The target was a DUF3240 domain-containing protein from Pseudomonadota, possibly one domain of a longer chain, and the starting design was an antibody Fv that sat across a largely helical face of it. Every structure and outcome here was computed, and none has been tested in the laboratory.

Target sequence: MNVLEIFLPLDKGGGGTAESEEIERIVHELADRFGGATAFIREPAQGLWKREATIERDRIVIVEVVVRELDEAWWRDYRRQLERDFEQSEIMIRVMPCRLI

Starting design: VH: EVQLVESGGGLVQPGGSLRLSCAASGFTEDGRYFHWVRQAPGKGLEWVASISPKWNYPSYADSVKGRFTISADTSKNTAYLQMNSLRAEDTAVYYCARYKPPDPGETPNPLFFAYWGQGTLVTVSS VL: DIQMTQSPSSLSASVGDRVTITCRASQSISGDLAWYQQKPGKAPKLLIYSASTLASGVPSRFSGSRSGTDFTLTISSLQPEDFATYYCQQYFRVGNYTFGQGTKVEIK

Predicted starting complex, target first:
Amino acid sequence: MNVLEIFLPLDKGGGGTAESEEIERIVHELADRFGGATAFIREPAQGLWKREATIERDRIVIVEVVVRELDEAWWRDYRRQLERDFEQSEIMIRVMPCRLI
Amino acid sequence: EVQLVESGGGLVQPGGSLRLSCAASGFTEDGRYFHWVRQAPGKGLEWVASISPKWNYPSYADSVKGRFTISADTSKNTAYLQMNSLRAEDTAVYYCARYKPPDPGETPNPLFFAYWGQGTLVTVSS
Amino acid sequence: DIQMTQSPSSLSASVGDRVTITCRASQSISGDLAWYQQKPGKAPKLLIYSASTLASGVPSRFSGSRSGTDFTLTISSLQPEDFATYYCQQYFRVGNYTFGQGTKVEIK
């Protein structure tokens, strides 16, 4: 089993903002393909000491998917599609081995 | 044995409305999505709309957005396509379709149309 | 939207001929491509999924292949029951399914 985390910035590279419907579409698409998906928003850190005024980070949505086997070629193509949709040069997908009990 | 049966087609004038039904039988709950695919006389296949009854999440082709509404009744294992503001170019045979159930260990899930109904004809003319 | 360009639009062939039909995607769709056969007055029938996997009950004279965004359906020895129209379809984007324009295979 593998857990994949997809990091989607809410501020698109072209200056637009991802709508909640677009995030829902991605969650539903991945849920249908892999039997389940979850999304949560990771806000930028606020109130961090002397660096908060000089460090600006976009809000991100993390979409989590558990897959039985990792098809890396498919995920590279899917990441490329997300890069087009979000107008980003790079979308991060993190893969973590897991075991379900 | 699985079956999809479309109904509700007929002759209607431009600007009119029709409601199509797709009754599914012999499927397990894994056949969650309903799809509508249409074919104009002498033309190719065109995807129209899809719905996941579990998520109540519809999607539409650009050609029908705002005019067509897909819905599902899980208690009857039936999907509906409400077609409003019909145009001559909506004249087609309308097929209901569903995914293949996934094999054990299959990934991604098989998101192609393994099951099709017989089709119901919609004619939009004055 | 992902565009699927299918060629040729029609072809004439004799029983026993090798027939090749191509479909090109406007972007990468991985291997998420299906081929369907349709006879007049009938619903489409699934032949191949995942670019090259033969559906259950489909004769082995049908095969599919992929090279990048180019996909090919091959009938190695055409039979009388194979005269039909063939469609490719991408399913890489859920809710954005697109079909090729179709290829009509006619008897010569």
């Amino acid at each position: 089993m593998n857990v994949l985390e997809i990091f989607l910035p809410l501020d698109k590279g072209g200056g637009g903002t991802a709508e909640s419907e677009e995030i829902e579409r991605i969650v539903h698409e991945l849920a249908d393909r892999f039997g389940g998906a979850t999304a949560f928003i990771r806000e930028p850190a606020q109130g961090l000491w002397k660096r908060e005024a000089t460090i600006e980070r976009d809000r991100i949505v993390i979409v989590e998917v558990v897959v039985r086997e990792l098809d890396e070629a498919w995920w590279r193509d899917y990441r490329r599609q997300l890069e087009r949709d979000f107008e980003q040069s790079e979308i991060m997908i993190r893969v973590m081995p897991c075991r379900l009990i | 044995e699985v079956q999809l049966v479309e109904s509700g087609g007929g002759l209607v004038q431009p600007g009119g409305s029709l409601r199509l039904s797709c009754a599914a039988s012999g499927f397990t709950e894994d056949g969650r999505y309903f799809h509508w695919v249409r074919q104009a006389p002498g033309k190719g296949l065109e995807w129209v709309a899809s719905i996941s009854p579990k998520w109540n999440y519809p999607s539409y082709a650009d050609s029908v957005k705002g005019r067509f509404t897909i819905s599902a009744d899980t208690s009857k294992n039936t999907a509906y396509l409400q077609m409003n503001s019909l145009r001559a170019e909506d004249t087609a045979v309308y097929y209901c379709a569903r995914y293949k159930p996934p094999d054990p260990g299959e990934t991604p899930n098989p998101l192609f149309f393994a099951y099709w109904g017989q089709g119901t004809l919609v004619t939009v003319s004055s | 939207d992902i565009q699927m360009t299918q060629s040729p639009s029609s072809l004439s062939a004799s029983v026993g001929d090798r027939v090749t039909i191509t479909c090109r995607a406007s972007q990468s769709i991985s291997g998420d491509l299906a081929w369907y056969q349709q006879k007049p007055g009938k619903a489409p029938k699934l032949l191949i999924y995942s670019a090259s996997t033969l559906a259950s009950g489909v004769p082995s004279r049908f095969s599919g292949s992929r090279s990048g965004t180019d996909f090919t359906l091959t009938i190695s020895s055409l039979q009388p029951e194979d005269f039909a129209t063939y469609y490719c379809q991408q399913y890489f984007r859920v809710g954005n399914y697109t079909f090729g324009q179709g290829t009509k295979v006619e008897i010569k």

Residues are numbered sequentially along each chain, rather than by an antibody convention. Heavy Tyr33, Trp55 and Tyr57 lay along the target helix bearing Arg25, His28 and Asp32, while the CDR-H3 loop covered target Arg33 and Phe34. The light chain met Arg33 from the other side and reached across a second target helix, running from Trp74 to Asp85. Each step was compared with the template, meaning the best design up to that point.

## Step 1: heavy 111 and light 93

Heavy Leu111→Gln, in CDR-H3, was paired with light Arg93→Phe, in CDR-L3. The leucine had rested against target Arg33, and the arginine had lain against target Gln81 while forming a salt bridge with Asp85.

Predicted binding was far weaker, and the template stayed. The variant could not be placed reliably on the target. Phenylalanine cannot form a salt bridge and glutamine offers a less hydrophobic surface than leucine, so either mutation could have been responsible.

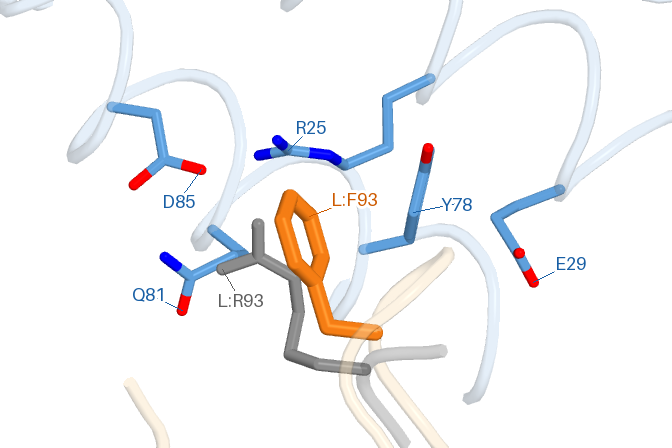
Light Arg93→Phe is shown near target Glu29, Gln81 and Asp85, with the old side chain in gray, the new one in orange and target residues in blue. Throughout, dashed lines are the polar contacts of just the one model drawn; the text follows the consensus of the predictions, so the two can differ.

## Step 2: heavy 33 and light 32

This step combined heavy Tyr33→Leu in CDR-H1 with light Asp32→Arg in CDR-L1. The tyrosine had touched and hydrogen-bonded to target Asp32. The aspartate had made a salt bridge with target Arg33 and a hydrogen bond to Trp74.

The pair was expected to hurt binding and was dropped. Heavy Leu33 still touched target Asp32, without the hydrogen bond. Light Arg32 leaned on target Trp74 and found a salt bridge with Asp71, but brought its positive charge close to Arg33. Heavy Pro108 also lost contact with target Arg33 and Phe34. Repulsion and a disturbed CDR-H3 may have outweighed the gains, which included new hydrogen bonds from heavy Arg32 and Ser52 to target Asp32.

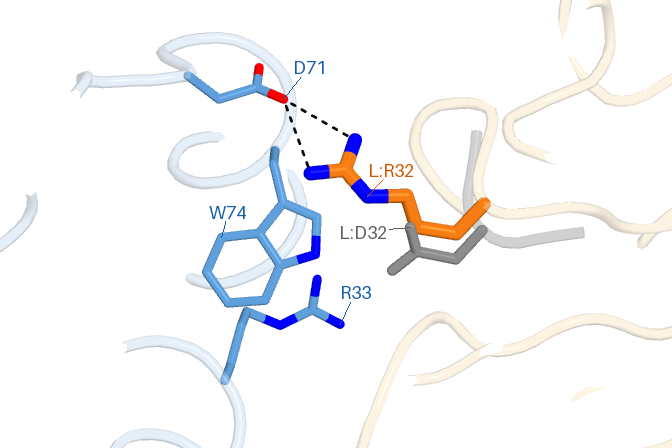
Light Asp32→Arg is shown with target Arg33, Asp71 and Trp74.

## Step 3: light 28 and 30

Light Ser28→Lys and Ser30→Glu both fell in CDR-L1. Ser28 had hydrogen-bonded to target Asp77, and Ser30 had done so through its backbone while sitting against target Trp74.

Together they were predicted to diminish binding greatly, and neither was kept. No dependable binding geometry emerged. Long, charged side chains may fit poorly where the loop runs close to the helix, and the glutamate could have been repelled by target Asp77.

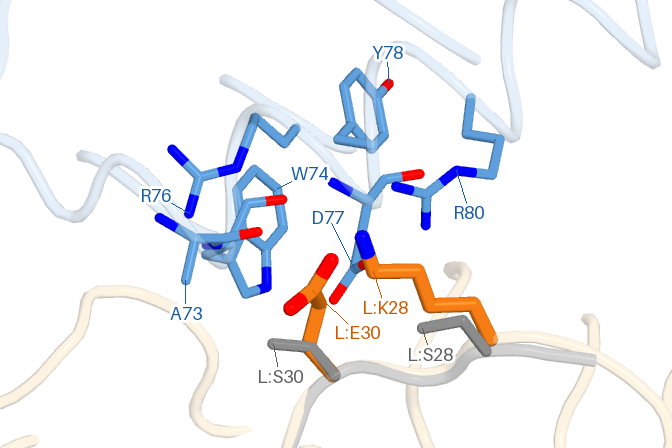
Light Ser28→Lys and Ser30→Glu are laid onto the template's pose beside target Trp74, Asp77 and Arg80.

## Step 4: heavy 55 and light 32

Heavy Trp55→Thr, in CDR-H2, came with light Asp32→Gly. The tryptophan had lain against target His28 and hydrogen-bonded to target Asp32, while the aspartate had engaged target Arg33 and Trp74.

Predicted binding was weaker, so the template was unchanged. Heavy Thr55 kept the His28 contact without the hydrogen bond, and light Gly32 made no lasting contact. Light Arg93 gained a salt bridge with target Glu29 and contact with Tyr78, evidently too little to compensate. Losing the charge partner of target Arg33 was a plausible cause, although the mutations were not separated.

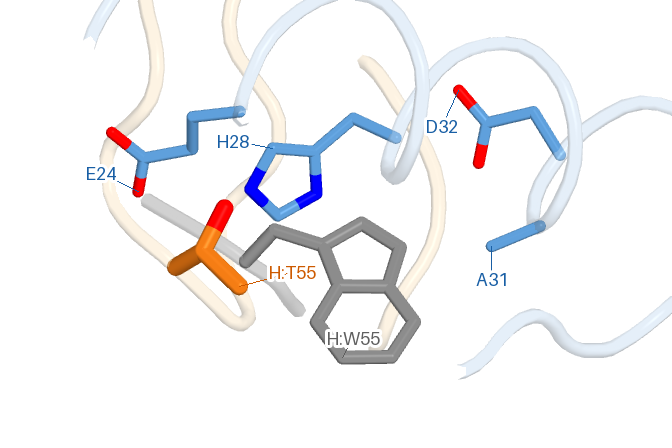
Heavy Trp55→Thr is shown with target His28, Ala31 and Asp32.

## Step 5: light 91 and 93

In CDR-L3, light Tyr91→Asp accompanied Arg93→His. Tyr91 had hydrogen-bonded to target Arg33 through its backbone, and Arg93 had reached target Gln81 and Asp85.

These mutations were expected to hurt binding and were set aside. Asp91 preserved the backbone bond. His93 still touched target Gln81 but made no salt bridge with Asp85, and neighboring light Val94 lost its backbone hydrogen bond to target Glu29. Histidine, being shorter and mostly neutral, probably could not stand in for arginine, though removing the tyrosine ring may also have mattered.

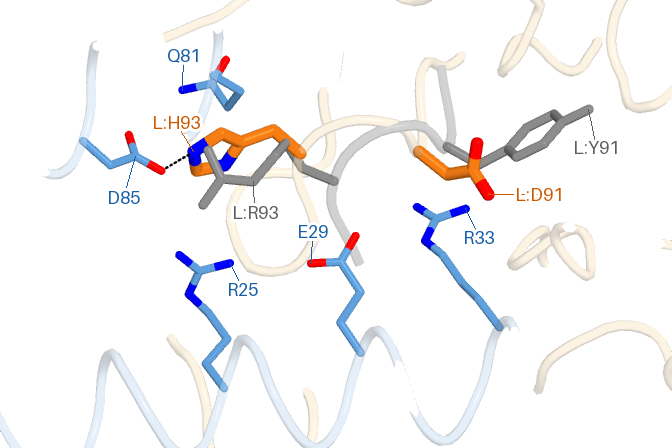
Light Tyr91→Asp and Arg93→His are shown with target Glu29, Arg33, Gln81 and Asp85.

## Step 6: light 93

Light Arg93→Trp was made alone, replacing the side chain that lay along target Gln81 and paired with Asp85.

It was predicted to diminish binding sharply and was discarded. The variant had no trustworthy placement on the target. A rigid, neutral ring system was presumably a poor substitute for a flexible, positive side chain between acidic target residues.

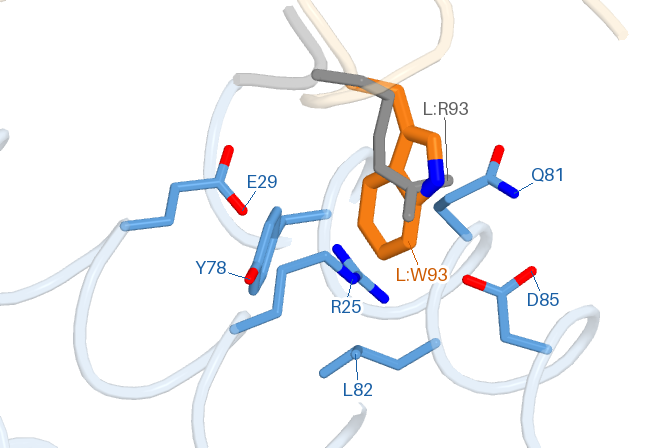
Light Arg93→Trp is shown among target Glu29, Tyr78, Gln81 and Asp85.

## Step 7: heavy 55 and 57

Heavy Trp55→Phe and Tyr57→Leu altered CDR-H2. Both original residues had touched target His28, with Trp55 also bonding to target Asp32 and Tyr57 resting against Arg25.

Predicted binding was about the same, and the template was retained. Phe55 stayed against His28, and Leu57 against Arg25 and His28. The hydrogen bond to Asp32 disappeared without apparent net cost, suggesting that nonpolar contact was enough on this patch.

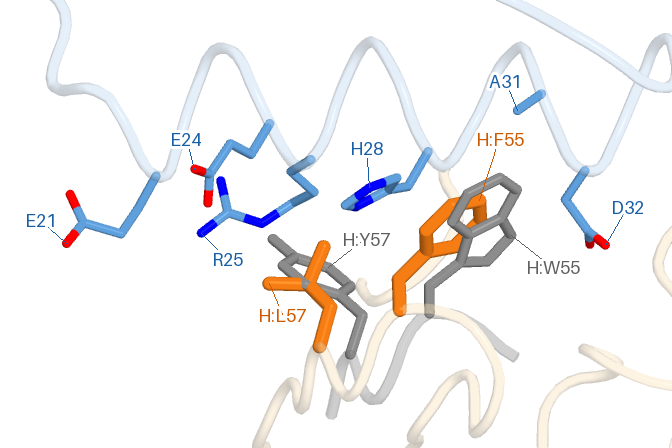
Heavy Trp55→Phe and Tyr57→Leu are shown with target Arg25, His28 and Asp32.

## Step 8: light 92

Light Phe92→Gln replaced a CDR-L3 ring nestled against target Trp74, Asp77 and Tyr78. The residue's backbone had hydrogen-bonded to target Arg33.

The mutation was expected to hurt binding and was not adopted. How the variant sat remained uncertain. A flexible, polar glutamine probably could not reproduce the fit of phenylalanine against the target's aromatic rings.

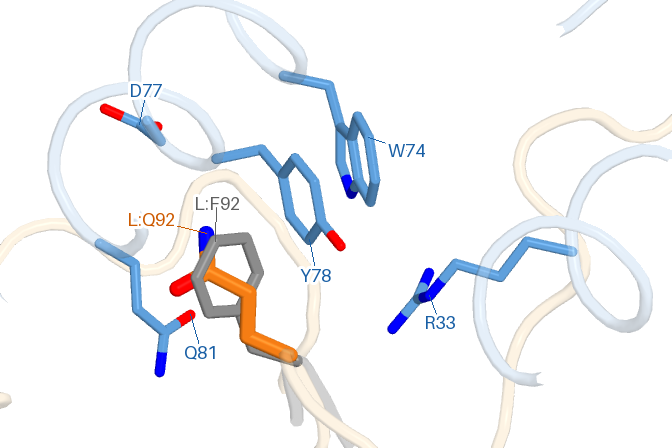
Light Phe92→Gln is shown with target Arg33, Trp74, Asp77 and Tyr78.

## Step 9: light 30 and 92

Light Ser30→Ile and Phe92→Ile changed residues that had both contacted target Trp74 and Asp77, with Phe92 also touching Tyr78 and bonding to Arg33.

Predicted binding was much weaker, leaving the template in place. The modelled complex was too uncertain to assign contacts. Branched isoleucine may have crowded position 30 or failed to match the flat ring at 92, so greasiness alone did not seem sufficient here.

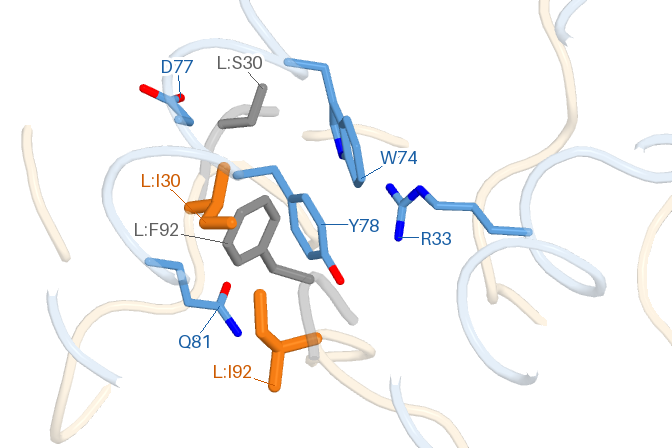
Light Ser30→Ile and Phe92→Ile are shown with target Trp74, Asp77 and Tyr78.

## Step 10: light 30

Light Ser30→Asn stood alone. The serine had touched target Trp74 and made a backbone hydrogen bond to Asp77.

The mutation was expected to make little difference to binding, and serine was kept. Asparagine preserved both interactions, which suggested that another compact, neutral polar residue could do the same job.

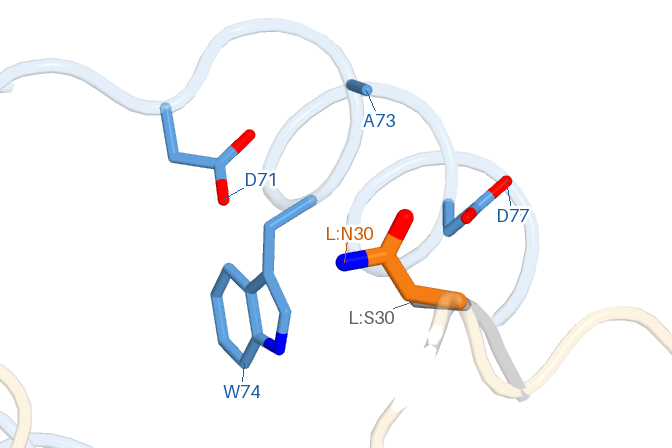
Light Ser30→Asn is shown with target Asp71, Trp74 and Asp77.

## Step 11: heavy 55

Heavy Trp55→Leu replaced the ring that lay against target His28 and hydrogen-bonded to target Asp32.

It was predicted to boost binding, and this variant became the template. Leu55 kept the His28 contact and gave up the hydrogen bond, while heavy Thr107 in CDR-H3 newly touched target Arg68. The smaller hydrophobic residue may have let the heavy chain settle better. Threonine and phenylalanine had also kept the His28 contact, but their companion mutations prevented a direct comparison, and the contacts did not fully explain leucine's advantage.

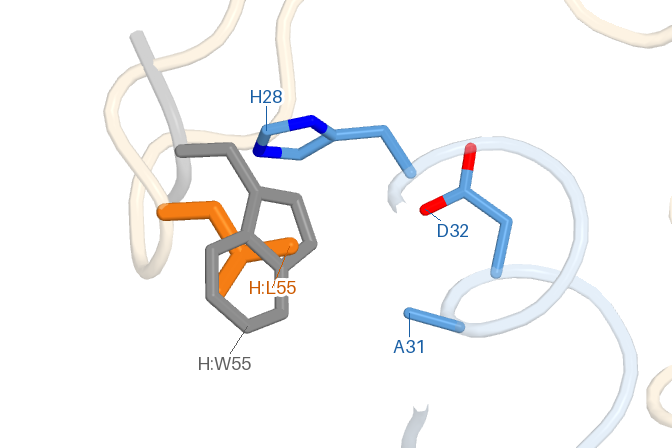
Heavy Trp55→Leu is shown with target His28, Ala31 and Asp32.

## Step 12: heavy 108 and light 27

On the Leu55 template, heavy Pro108→Val in CDR-H3 was combined with light Gln27→Leu in CDR-L1. The proline had covered target Arg33 and Phe34, and the glutamine had hydrogen-bonded to target Gln81.

Predicted binding was far stronger, and both mutations were carried forward. Val108 held the same contacts as proline, while Leu27 lay against target Gln81 and Arg84. Light Ser28 gained a backbone hydrogen bond to Gln81, and light Arg93 now also touched target Glu29 and Tyr78. Leucine may have seated the light chain more snugly along the side chains of the helix, or valine may have relaxed CDR-H3, but neither could be credited alone.

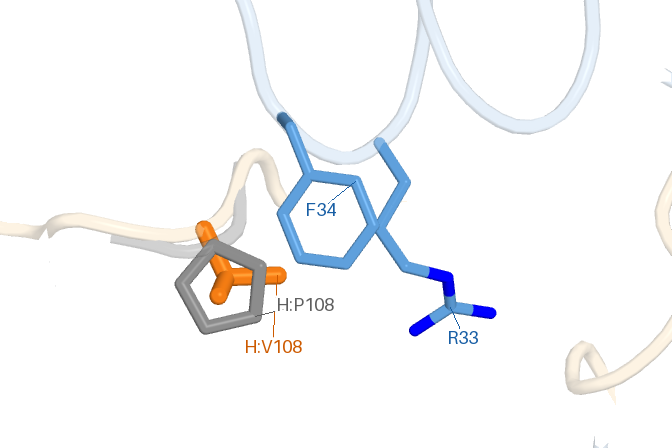
Heavy Pro108→Val is shown with target Arg33 and Phe34.

## Step 13: light 27 and 28

Light Leu27→Gln restored the original residue alongside Ser28→Trp. Leu27 had rested against target Gln81 and Arg84, and Ser28 had hydrogen-bonded to target Asp77 and, through its backbone, Gln81.

The combination was predicted to diminish binding, so the template stood. Gln27 hydrogen-bonded to target Gln81 and Arg84, and light Ser30 added contact with Asp77. However, Trp28 leaned on target Arg80 in place of the serine's bonds, and light Arg93 lost its hydrogen bond to Gln81. The bulky ring may have shifted the loop, so this was no clean test of position 27.

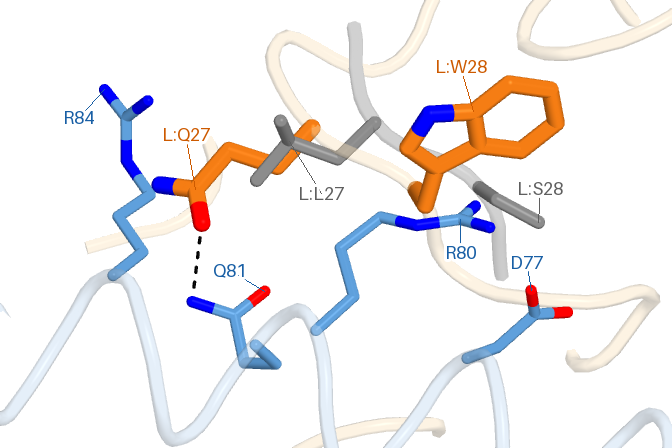
Light Leu27→Gln and Ser28→Trp are shown with target Asp77, Arg80, Gln81 and Arg84.

## Step 14: light 93

Light Arg93→Thr shortened a side chain that, in this template, formed salt bridges with target Glu29 and Asp85, hydrogen-bonded to Gln81 and lay against Tyr78.

This was expected to hurt binding, and arginine stayed. Threonine only grazed Glu29 and Gln81. The backbone hydrogen bonds from light Ser28 to Gln81 and light Val94 to Glu29 also vanished. Arginine's reach and charge probably tied the helices to the light chain and steadied nearby contacts.

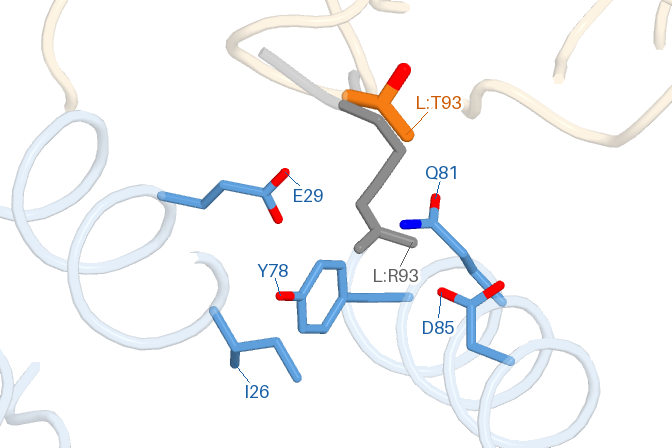
Light Arg93→Thr is shown with target Glu29, Tyr78, Gln81 and Asp85.

## Step 15: light 92 and 93

Light Phe92→Tyr was joined by Arg93→Ile. Phe92 had fitted against target Trp74, Asp77, Tyr78 and Gln81, next to the arginine's salt bridges with Glu29 and Asp85.

Predicted binding fell far below the template's, and both mutations were dropped. No convincing arrangement of the complex was found. Losing arginine could have accounted for this, as in other steps, leaving the effect of tyrosine's hydroxyl unknown.

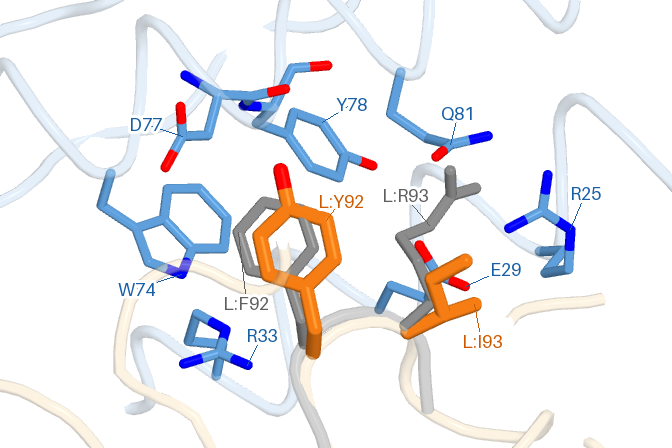
Light Phe92→Tyr and Arg93→Ile are shown with target Glu29, Trp74, Tyr78 and Gln81.

## The best design and what the target favored

The best design came from step 12 and carried heavy Trp55→Leu, heavy Pro108→Val and light Gln27→Leu. Its interface was modelled with confidence, and its predicted binding was far stronger than at the start.

Final design: VH: EVQLVESGGGLVQPGGSLRLSCAASGFTEDGRYFHWVRQAPGKGLEWVASISPKLNYPSYADSVKGRFTISADTSKNTAYLQMNSLRAEDTAVYYCARYKPPDPGETVNPLFFAYWGQGTLVTVSS VL: DIQMTQSPSSLSASVGDRVTITCRASLSISGDLAWYQQKPGKAPKLLIYSASTLASGVPSRFSGSRSGTDFTLTISSLQPEDFATYYCQQYFRVGNYTFGQGTKVEIK

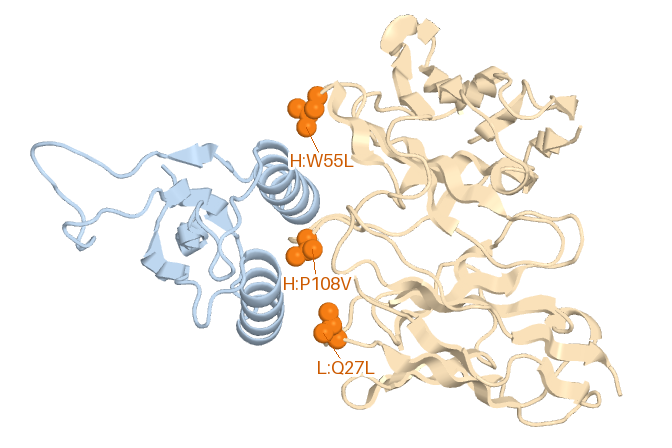
The whole final complex is shown with the target in pale blue, the binder in pale orange and the side chains that differ from the start as orange spheres.

The predictions most clearly favored a long, positive side chain at light 93, between target Glu29 and Asp85, and phenylalanine at light 92, against target Trp74 and Tyr78. They also supported keeping light Asp32 opposite target Arg33, which was further held by heavy Asn109, heavy Leu111 and the backbone of light Tyr91, though the evidence there came from paired mutations or contacts alone. Compact polar residues appeared to suit light 28 and 30, beside target Asp77.

Modest hydrophobic side chains were favored around this core: leucine at heavy 55 against target His28 and, as a pair, valine at heavy 108 over target Phe34 and leucine at light 27 along target Gln81 and Arg84. The predictions argued against removing the charge at light 93 or the ring at light 92 and, less firmly, against placing a positive charge beside target Arg33 or bulky or charged residues at light 28 and 30.